# A helical minibinder against a GCN5-related N-acetyltransferase

The target was a GCN5-related N-acetyltransferase from Alphaproteobacteria, possibly a single domain of it. No binder was made or assayed; all structures and outcomes here are computational predictions.

Target sequence: MTSLLQPYSFGSETFITPWTDPVLPSPLLSLVADGVTEGYEWVGDFPTCWRERPFLDAGEGLFVAWAKEQDGGIPLGMACLSADPHVADPDTGRLRYIYIHPNGRNRRLAERLLQACLARARPRWRRLRLHTVNPLAARLYERYGFRPITGEARATHALDLGRR

Starting design: MREEALERLREYLEERFADDPEGRRQARDFLKVVEQAVRRAPGKSLAEILERVFDLFAEFGYGEKVAAHRDRLFELVRDA

Structure prediction before any mutation:
């Protein structure tokens, strides 16, 4: 199989869509399994979390980055946006389960998925929180206005989207 | 063997960016990502790990200063 990760074609070979069905597609479950095998154990919790309560309420979402259609719609990455279950404030959302498959790297998918999440978040959430120990992800989030925080449960960064 | 190669990477990057605060930041982040990848994939060679880490840097649009030394960094881990 020719690599789907030709690093010199930014965005032209993939596209990002919201997933709106409560039932997850089998190829996405394969993406999650690959993430666990790669050592990102936390991504393995996603299918159970989704089945218990799909992130489909207003301002929530699952975004999937797909290879071009000639490759059969192979998922290359995912990101989730949900209400933040760790705080009482109903206007705080959370970025969750952001994972890019090795085959999807060098296509700026993390940034593109983040952009999709932020566009969905702005009309609904006053604030977003996330947790990351990955310094590359942290630098990307900081470029989009997230700031490091301390003293908040289960979060390393937050973004103010609008106080009004 | 892996420890020695990781130390060679650190020493090289520290010397190359001694007077470059942004380069030191990128190098520190690079080394942290390498260490995380080693823990996740103990059966992979360091060359395989570096390849994936450089792909991650490119994915996040970060680390150009470290990436400029790619060939030398691969040379430093060739035996591990």
């Amino acid at each position: 199989m020719t690599s789907l990760l030709q690093p010199y074609s930014f965005g032209s070979e993939t596209f990002i869509t919201p997933w709106t069905d409560p039932v997850l597609p089998s190829p996405l479950l394969s993406l999650v399994a690959d993430g666990v095998t790669e050592g990102y154990e936390w991504v393995g919790d996603f299918p159970t979390c989704w089945r218990e309560r799909p992130f489909l309420d207003a301002g929530e979402g699952l975004f999937v980055a797909w290879a071009k259609e000639q490759d059969g719609g192979i998922p290359l990455g995912m990101a989730c946006l949900s209400a933040d279950p760790h705080v009482a404030d109903p206007d705080t959302g959370r970025l969750r389960y952001i994972y890019i498959h090795p085959n999807g790297r060098n296509r700026r998918l993390a940034e593109r998925l983040l952009q999709a999440c932020l566009a969905r978040a702005r009309p609904r959430w006053r604030r977003l929180r996330l947790h990351t120990v990955n310094p590359l992800a942290a630098r990307l989030y900081e470029r989009y206005g997230f700031r490091p925080i301390t003293g908040e449960a289960r979060a390393t960064h937050a973004l103010d989207l609008g106080r009004r | 063997m892996r420890e020695e190669a990781l130390e060679r990477l650190r020493e090289y990057l520290e010397e190359r960016f001694a007077d470059d605060p942004e380069g030191r930041r990128q190098a520190r982040d690079f080394l942290k990502v390498v260490e995380q990848a080693v823990r996740r994939a103990p059966g992979k060679s360091l060359a395989e790990i570096l390849e994936r880490v450089f792909d991650l840097f490119a994915e996040f649009g970060y680390g150009e200063k470290v990436a400029a030394h790619r060939d030398r960094l691969f040379e430093l881990v060739r035996d591990a």

The 80-residue binder met the target mainly through its second and third helices. On the second, Asp29, Lys32 and Val33 lay against target Pro135, while Arg25 and Arg40 made contacts at either end. On the third, Glu59 reached the target's Asn106 to Ala110 stretch, and Phe57 and Phe60 met target Leu136, as did Tyr62 in the following loop. Each replacement was made on the running best, initially this design.

## Arginine 16 to glutamate

Replacing arginine 16 with glutamate left the modelled interface essentially unchanged. Neither side chain at this first-helix position kept up any contact with the target, which probably explains why reversing the charge mattered so little. The starting design remained the running best.

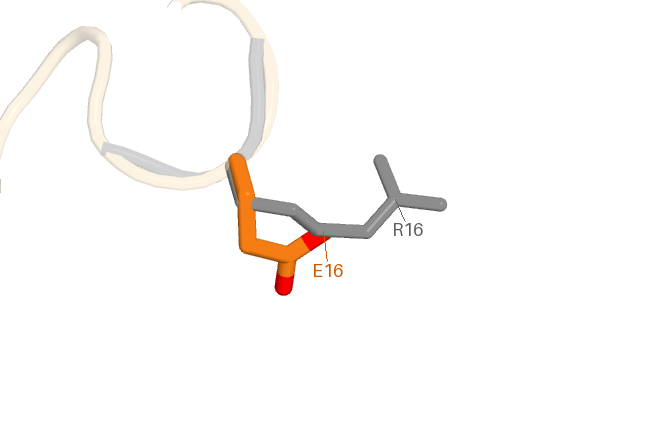
Arginine 16 to glutamate, with the old binder overlaid on the new pose and no target residue near enough to draw; close-ups show old side chains in gray, new ones in orange and target residues in blue. The close-ups each come from a single predicted structure, whose polar contacts are dashed; the text follows the consensus of the predictions, so the two can differ.

## Arginine 40 to tyrosine

With arginine 40 changed to tyrosine, the design was inferior by the score and was dropped. The arginine had rested on target Gly39 and Tyr40. The variant could not be placed reliably; perhaps a rigid ring fitted this loop less readily than a flexible chain.

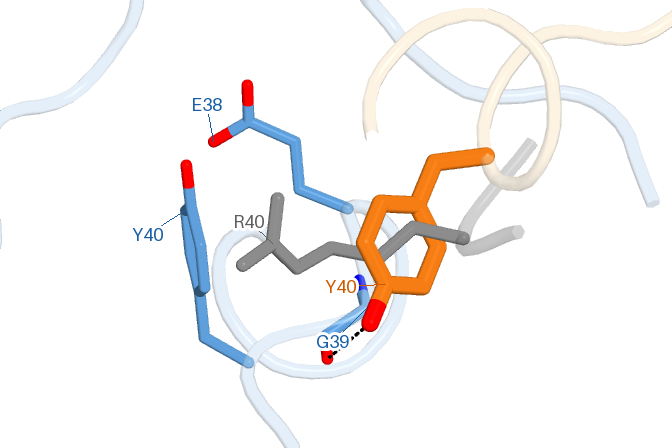
Arginine 40 to tyrosine, beside target Glu38, Gly39 and Tyr40.

## Glutamate 59 to histidine

The modelled interface deteriorated when glutamate 59 became histidine. Glu59 had hydrogen-bonded to the target backbone from Asn106 through Ala110, where a loop enters a helix. Exposed backbone NH groups at such sites welcome a carboxylate, which histidine probably could not imitate. Its pose was uncertain, and glutamate stayed.

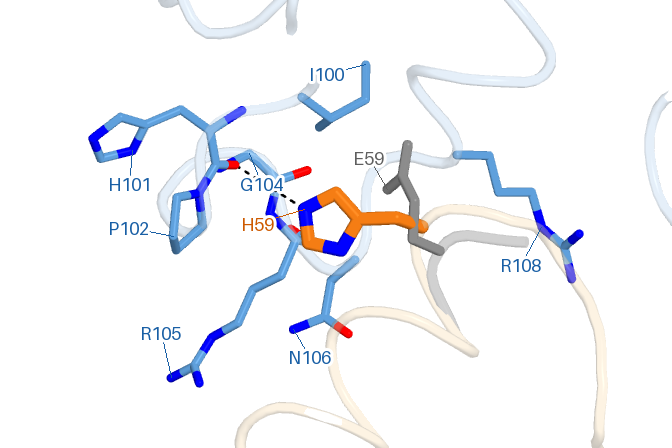
Glutamate 59 to histidine, near target Ile100, Arg105, Asn106 and Arg108.

## Glutamate 59 to tryptophan

Glutamate 59 to tryptophan was far inferior by the score and was discarded. No dependable pose emerged. The indole lacks a good hydrogen-bond acceptor, and its bulk may also have crowded the niche beside target Arg105, Arg108 and Leu109.

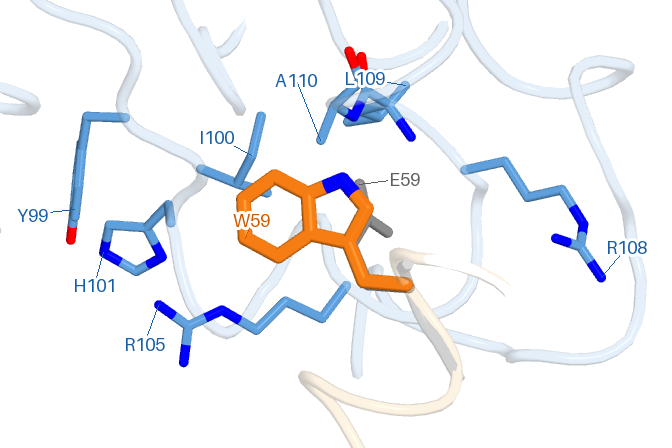
Glutamate 59 to tryptophan, overlaid on the earlier pose with target Arg105, Arg108, Leu109 and Ala110.

## Phenylalanine 60 to aspartate

Changing phenylalanine 60 to aspartate made the modelled interface deteriorate sharply. The ring had occupied a nonpolar patch formed by target Ala110, Leu136, Ala137 and Leu140. A short, charged side chain would cover little of it and be costly to strip of water. The variant had no trustworthy placement and was not kept.

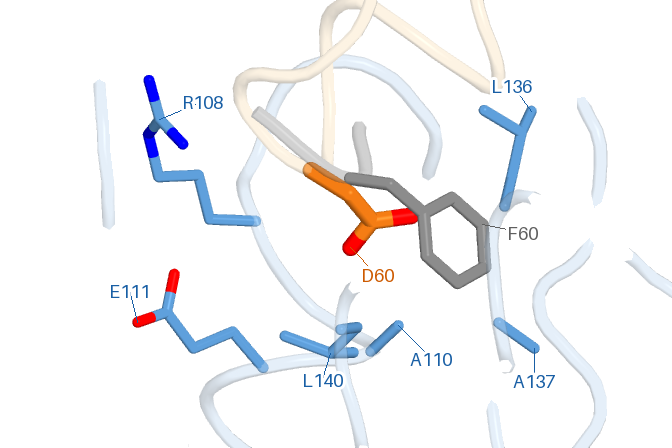
Phenylalanine 60 to aspartate, overlaid on the earlier pose with target Ala110, Leu136, Ala137 and Leu140.

## Arginine 25 to methionine

The modelled interface improved greatly on replacing arginine 25 with methionine. Arg25 had formed a salt bridge with target Glu142, but had also pressed against the like-charged target Arg139. Met25 made no lasting target contact, so relief of repulsion plausibly outweighed the lost bridge. This design became the running best.

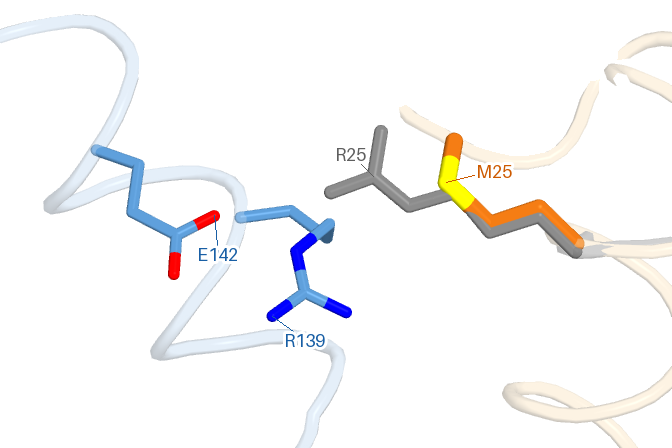
Arginine 25 to methionine, with target Arg139 and Glu142.

## Lysine 32 to alanine, arginine 40 to alanine, glutamate 59 to aspartate

Together, lysine 32 to alanine, arginine 40 to alanine and glutamate 59 to aspartate came out about level by the score. Ala32 only grazed target Pro135. Ala40 still touched Gly39 but lost arginine's contacts with Glu38 and Tyr40. The shorter Asp59 kept backbone hydrogen bonds to target Asn106 and Arg107 alone. These thinner contacts do not explain the even result, although the retained carboxylate may have helped. None of the three was carried forward.

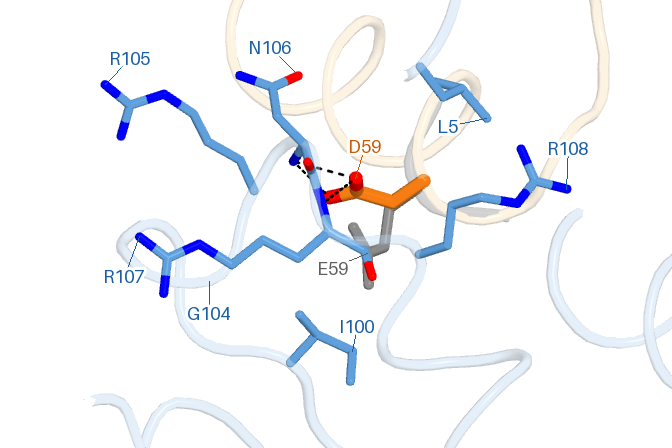
Glutamate 59 to aspartate, beside target Arg105, Asn106, Arg107 and Arg108.

## Lysine 32 to glutamate, alanine 41 to leucine, phenylalanine 60 to tyrosine

A design combining lysine 32 to glutamate, alanine 41 to leucine and phenylalanine 60 to tyrosine was superior by the score. Glu32 stayed against target Pro135, and Tyr60 preserved the ring's nonpolar contacts. Leu41, in a loop, leaned on target Glu38, which alanine had hardly reached.

Elsewhere, binder Arg40 gained a hydrogen bond to the Glu38 backbone, Arg52 lost its contacts with target Ile100 and Pro102, and Leu56 and Glu59 took over from Asp55 against target Arg105. No single replacement could be credited, and all three entered the running best.

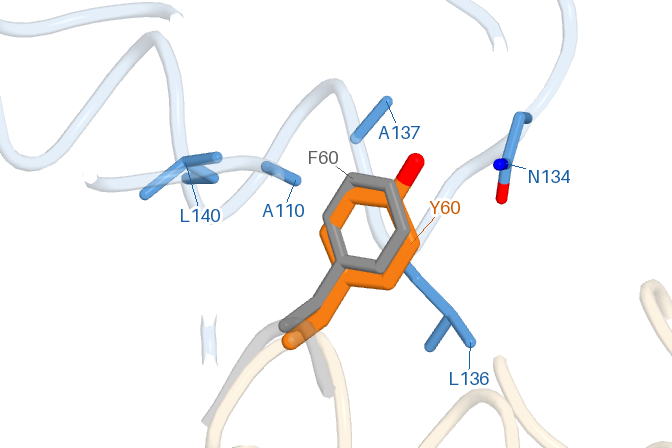
Phenylalanine 60 to tyrosine, among target Ala110, Leu136, Ala137 and Leu140.

## Tyrosine 62 to arginine

Tyrosine 62 to arginine caused a large deterioration in the modelled interface and was rejected. The tyrosine had lain across target Leu136 and Arg139. The new pose was unreliable, but arginine would remove an aromatic surface and bring positive charge toward Arg139, both plausible penalties.

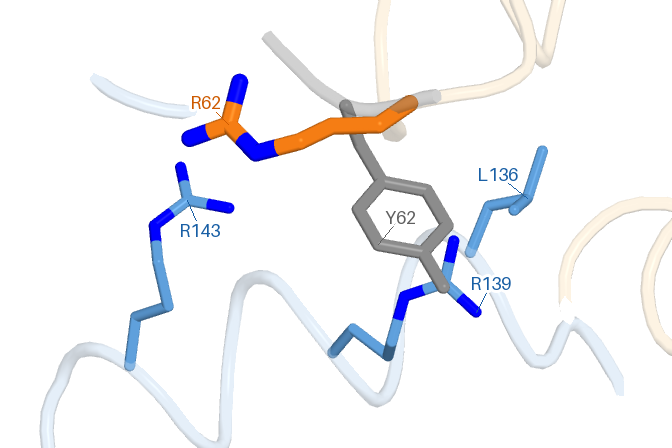
Tyrosine 62 to arginine, near target Leu136, Arg139 and Arg143.

## Aspartate 29 to alanine, glutamate 59 to aspartate, tyrosine 62 to alanine

The combination of aspartate 29 to alanine, glutamate 59 to aspartate and tyrosine 62 to alanine proved far inferior by the score. It yielded no convincing pose and was set aside. The two alanines removed both the salt-bridge partner of target Arg139 and the ring beside it. Since Asp59 had been tolerated in another combination, they were the likelier culprits, though none of the three was isolated.

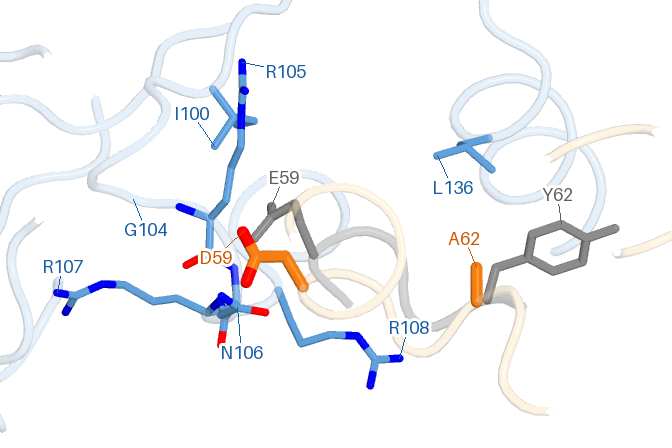
Glutamate 59 to aspartate and tyrosine 62 to alanine, overlaid on the earlier pose with target Arg105 to Arg108 and Leu136.

## Glutamine 36 to methionine

When glutamine 36 became methionine, the modelled interface deteriorated markedly. The glutamine's hydrogen bond to the backbone of target Val133 gave way to a glancing contact with Pro135. One helical turn along, binder Arg40 also lost its hydrogen bonds to target Glu38 and Tyr40. The amide, which was retained, may thus have helped position this end of the helix.

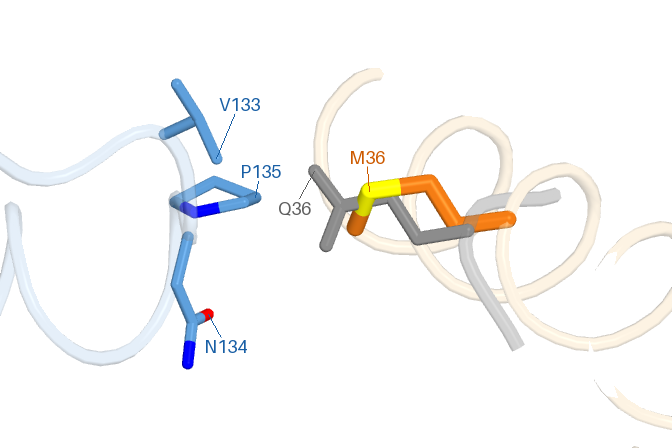
Glutamine 36 to methionine, with target Val133, Asn134 and Pro135.

## Glutamate 59 to tyrosine

Glutamate 59 to tyrosine gave a design much inferior by the score. Its position on the target was unresolved, and the running best stood. A neutral hydroxyl on a large ring presumably could not stand in for a carboxylate engaging the backbone of five target residues.

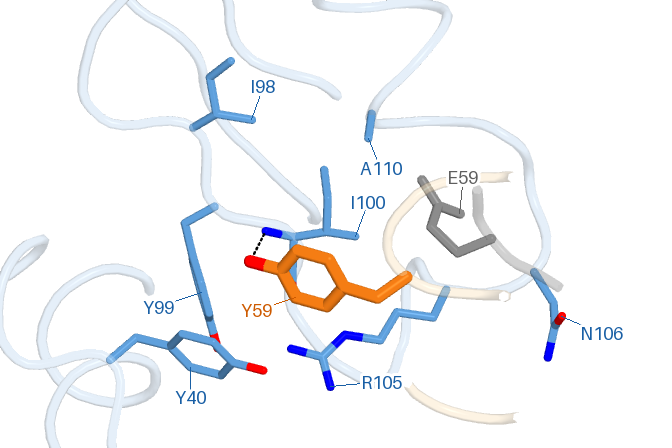
Glutamate 59 to tyrosine, near target Ile100, Arg105, Asn106 and Ala110.

## Leucine 41 to histidine, glutamate 59 to valine, tyrosine 60 to asparagine

The modelled interface deteriorated severely with leucine 41 to histidine, glutamate 59 to valine and tyrosine 60 to asparagine. Leu41 had touched target Glu38, while the other two replacements removed the backbone-binding carboxylate and the ring on the nonpolar patch. Either removal might have sufficed, but the effects were inseparable. The design had no credible pose and was dropped.

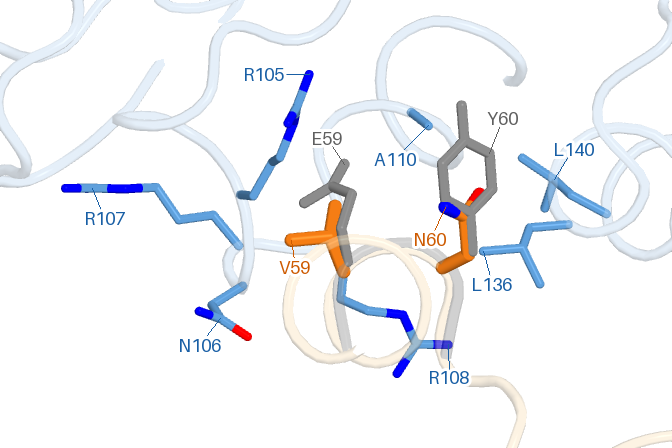
Glutamate 59 to valine and tyrosine 60 to asparagine, overlaid on the earlier pose with target Arg105 to Arg108, Ala110, Leu136 and Leu140.

## Aspartate 29 to tryptophan, arginine 40 to asparagine, leucine 56 to tryptophan

Aspartate 29 to tryptophan, arginine 40 to asparagine and leucine 56 to tryptophan were jointly far inferior by the score, and none was kept. They removed the acid paired with target Arg139, shortened the chain bonded to Glu38 and Tyr40, and added bulk beside Arg105. With the pose in doubt and three changes at once, the cause remained open.

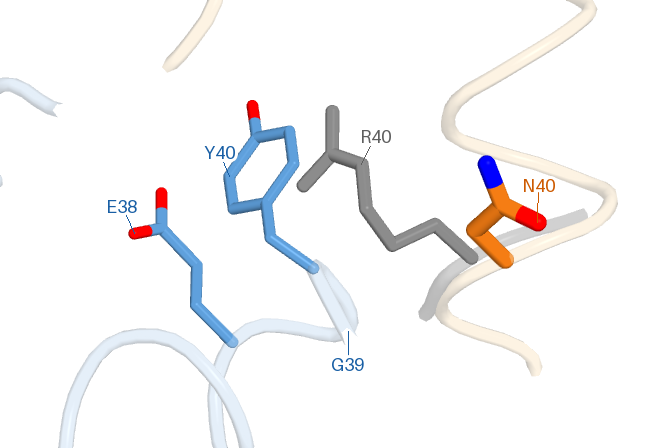
Arginine 40 to asparagine, overlaid on the earlier pose with target Glu38, Gly39 and Tyr40.

## Phenylalanine 57 to methionine

Replacing phenylalanine 57 with methionine improved the modelled interface. Both side chains rested on target Leu136, so the visible differences lay elsewhere. Binder Arg52 regained its hydrogen bond to the Ile100 backbone and its contact with Pro102, and Asp55 replaced Leu56 against target Arg105. The more flexible methionine may have let the third helix settle differently. It joined the running best.

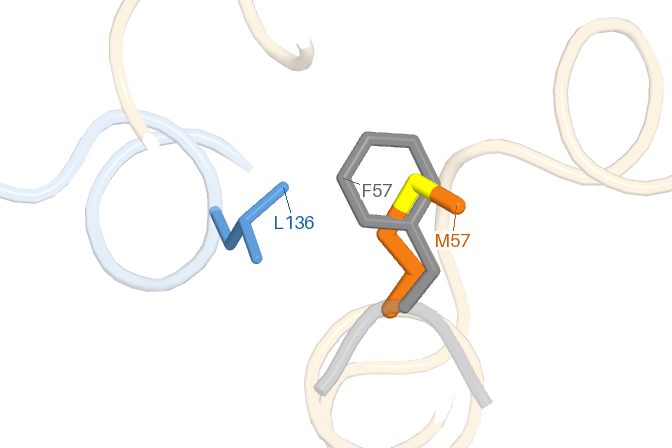
Phenylalanine 57 to methionine, against target Leu136.

## Aspartate 29 to tyrosine

By the score, aspartate 29 to tyrosine was greatly inferior. The ring touched target Pro135 and Arg139 but could not form aspartate's salt bridge. Binder Gly61 also lost its backbone hydrogen bond to target Arg143, and Glu59 its contact with Ile100. Charge pairing appeared to matter more here than added surface, and aspartate stayed.

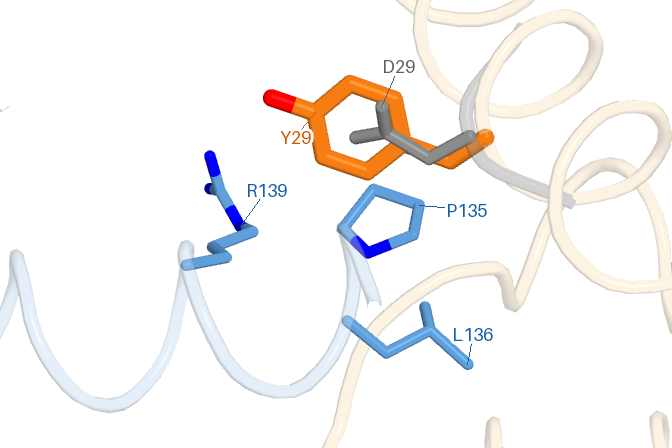
Aspartate 29 to tyrosine, with target Pro135, Leu136 and Arg139.

## Tyrosine 60 to glutamate

A steep deterioration of the modelled interface followed the replacement of tyrosine 60 with glutamate. The variant could not be positioned with assurance and was discarded. Like aspartate before it, glutamate probably suited the nonpolar patch around target Leu136 and Leu140 poorly, despite its extra length.

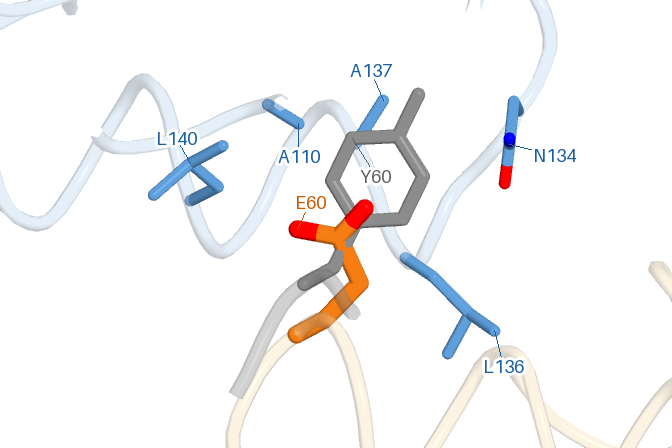
Tyrosine 60 to glutamate, among target Ala110, Leu136, Ala137 and Leu140.

## The final design and what the target wants

The overall best carried arginine 25 to methionine, lysine 32 to glutamate, alanine 41 to leucine, phenylalanine 57 to methionine and phenylalanine 60 to tyrosine. It was far superior to the start by the score, and its interface was predicted with confidence.

Final design: MREEALERLREYLEERFADDPEGRMQARDFLEVVEQAVRRLPGKSLAEILERVFDLMAEYGYGEKVAAHRDRLFELVRDA

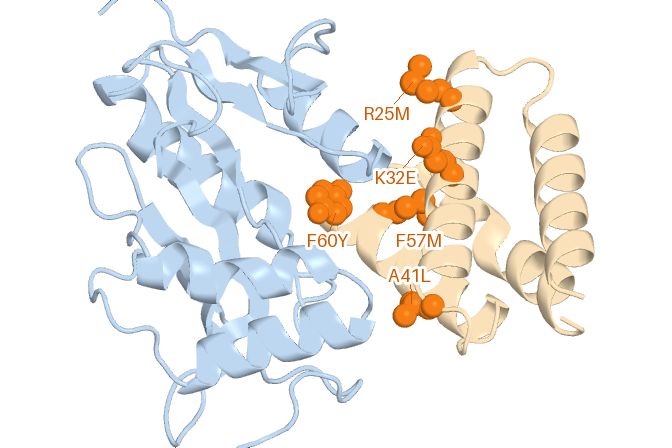
The whole final complex, with the target pale blue, the binder pale orange and side chains differing from the start as orange spheres.

The predictions favor a carboxylate at binder position 59 facing the target backbone from Asn106 to Ala110, with glutamate making the fuller set of hydrogen bonds. They favor phenylalanine or tyrosine at 60 on the neighboring nonpolar patch, and methionine over phenylalanine at 57. Around target Arg139, they favor aspartate at 29, tyrosine at 62 and an uncharged residue such as methionine at 25. Position 36 appears to need a hydrogen-bonding group such as glutamine's amide for Val133. Arg40 made several contacts but could be spared in one combination, and Glu32 and Leu41 were supported only alongside Tyr60.

The predictions argue against rings at 59, acids at 60, tyrosine at 29 or 40, methionine at 36, and positive charge next to target Arg139.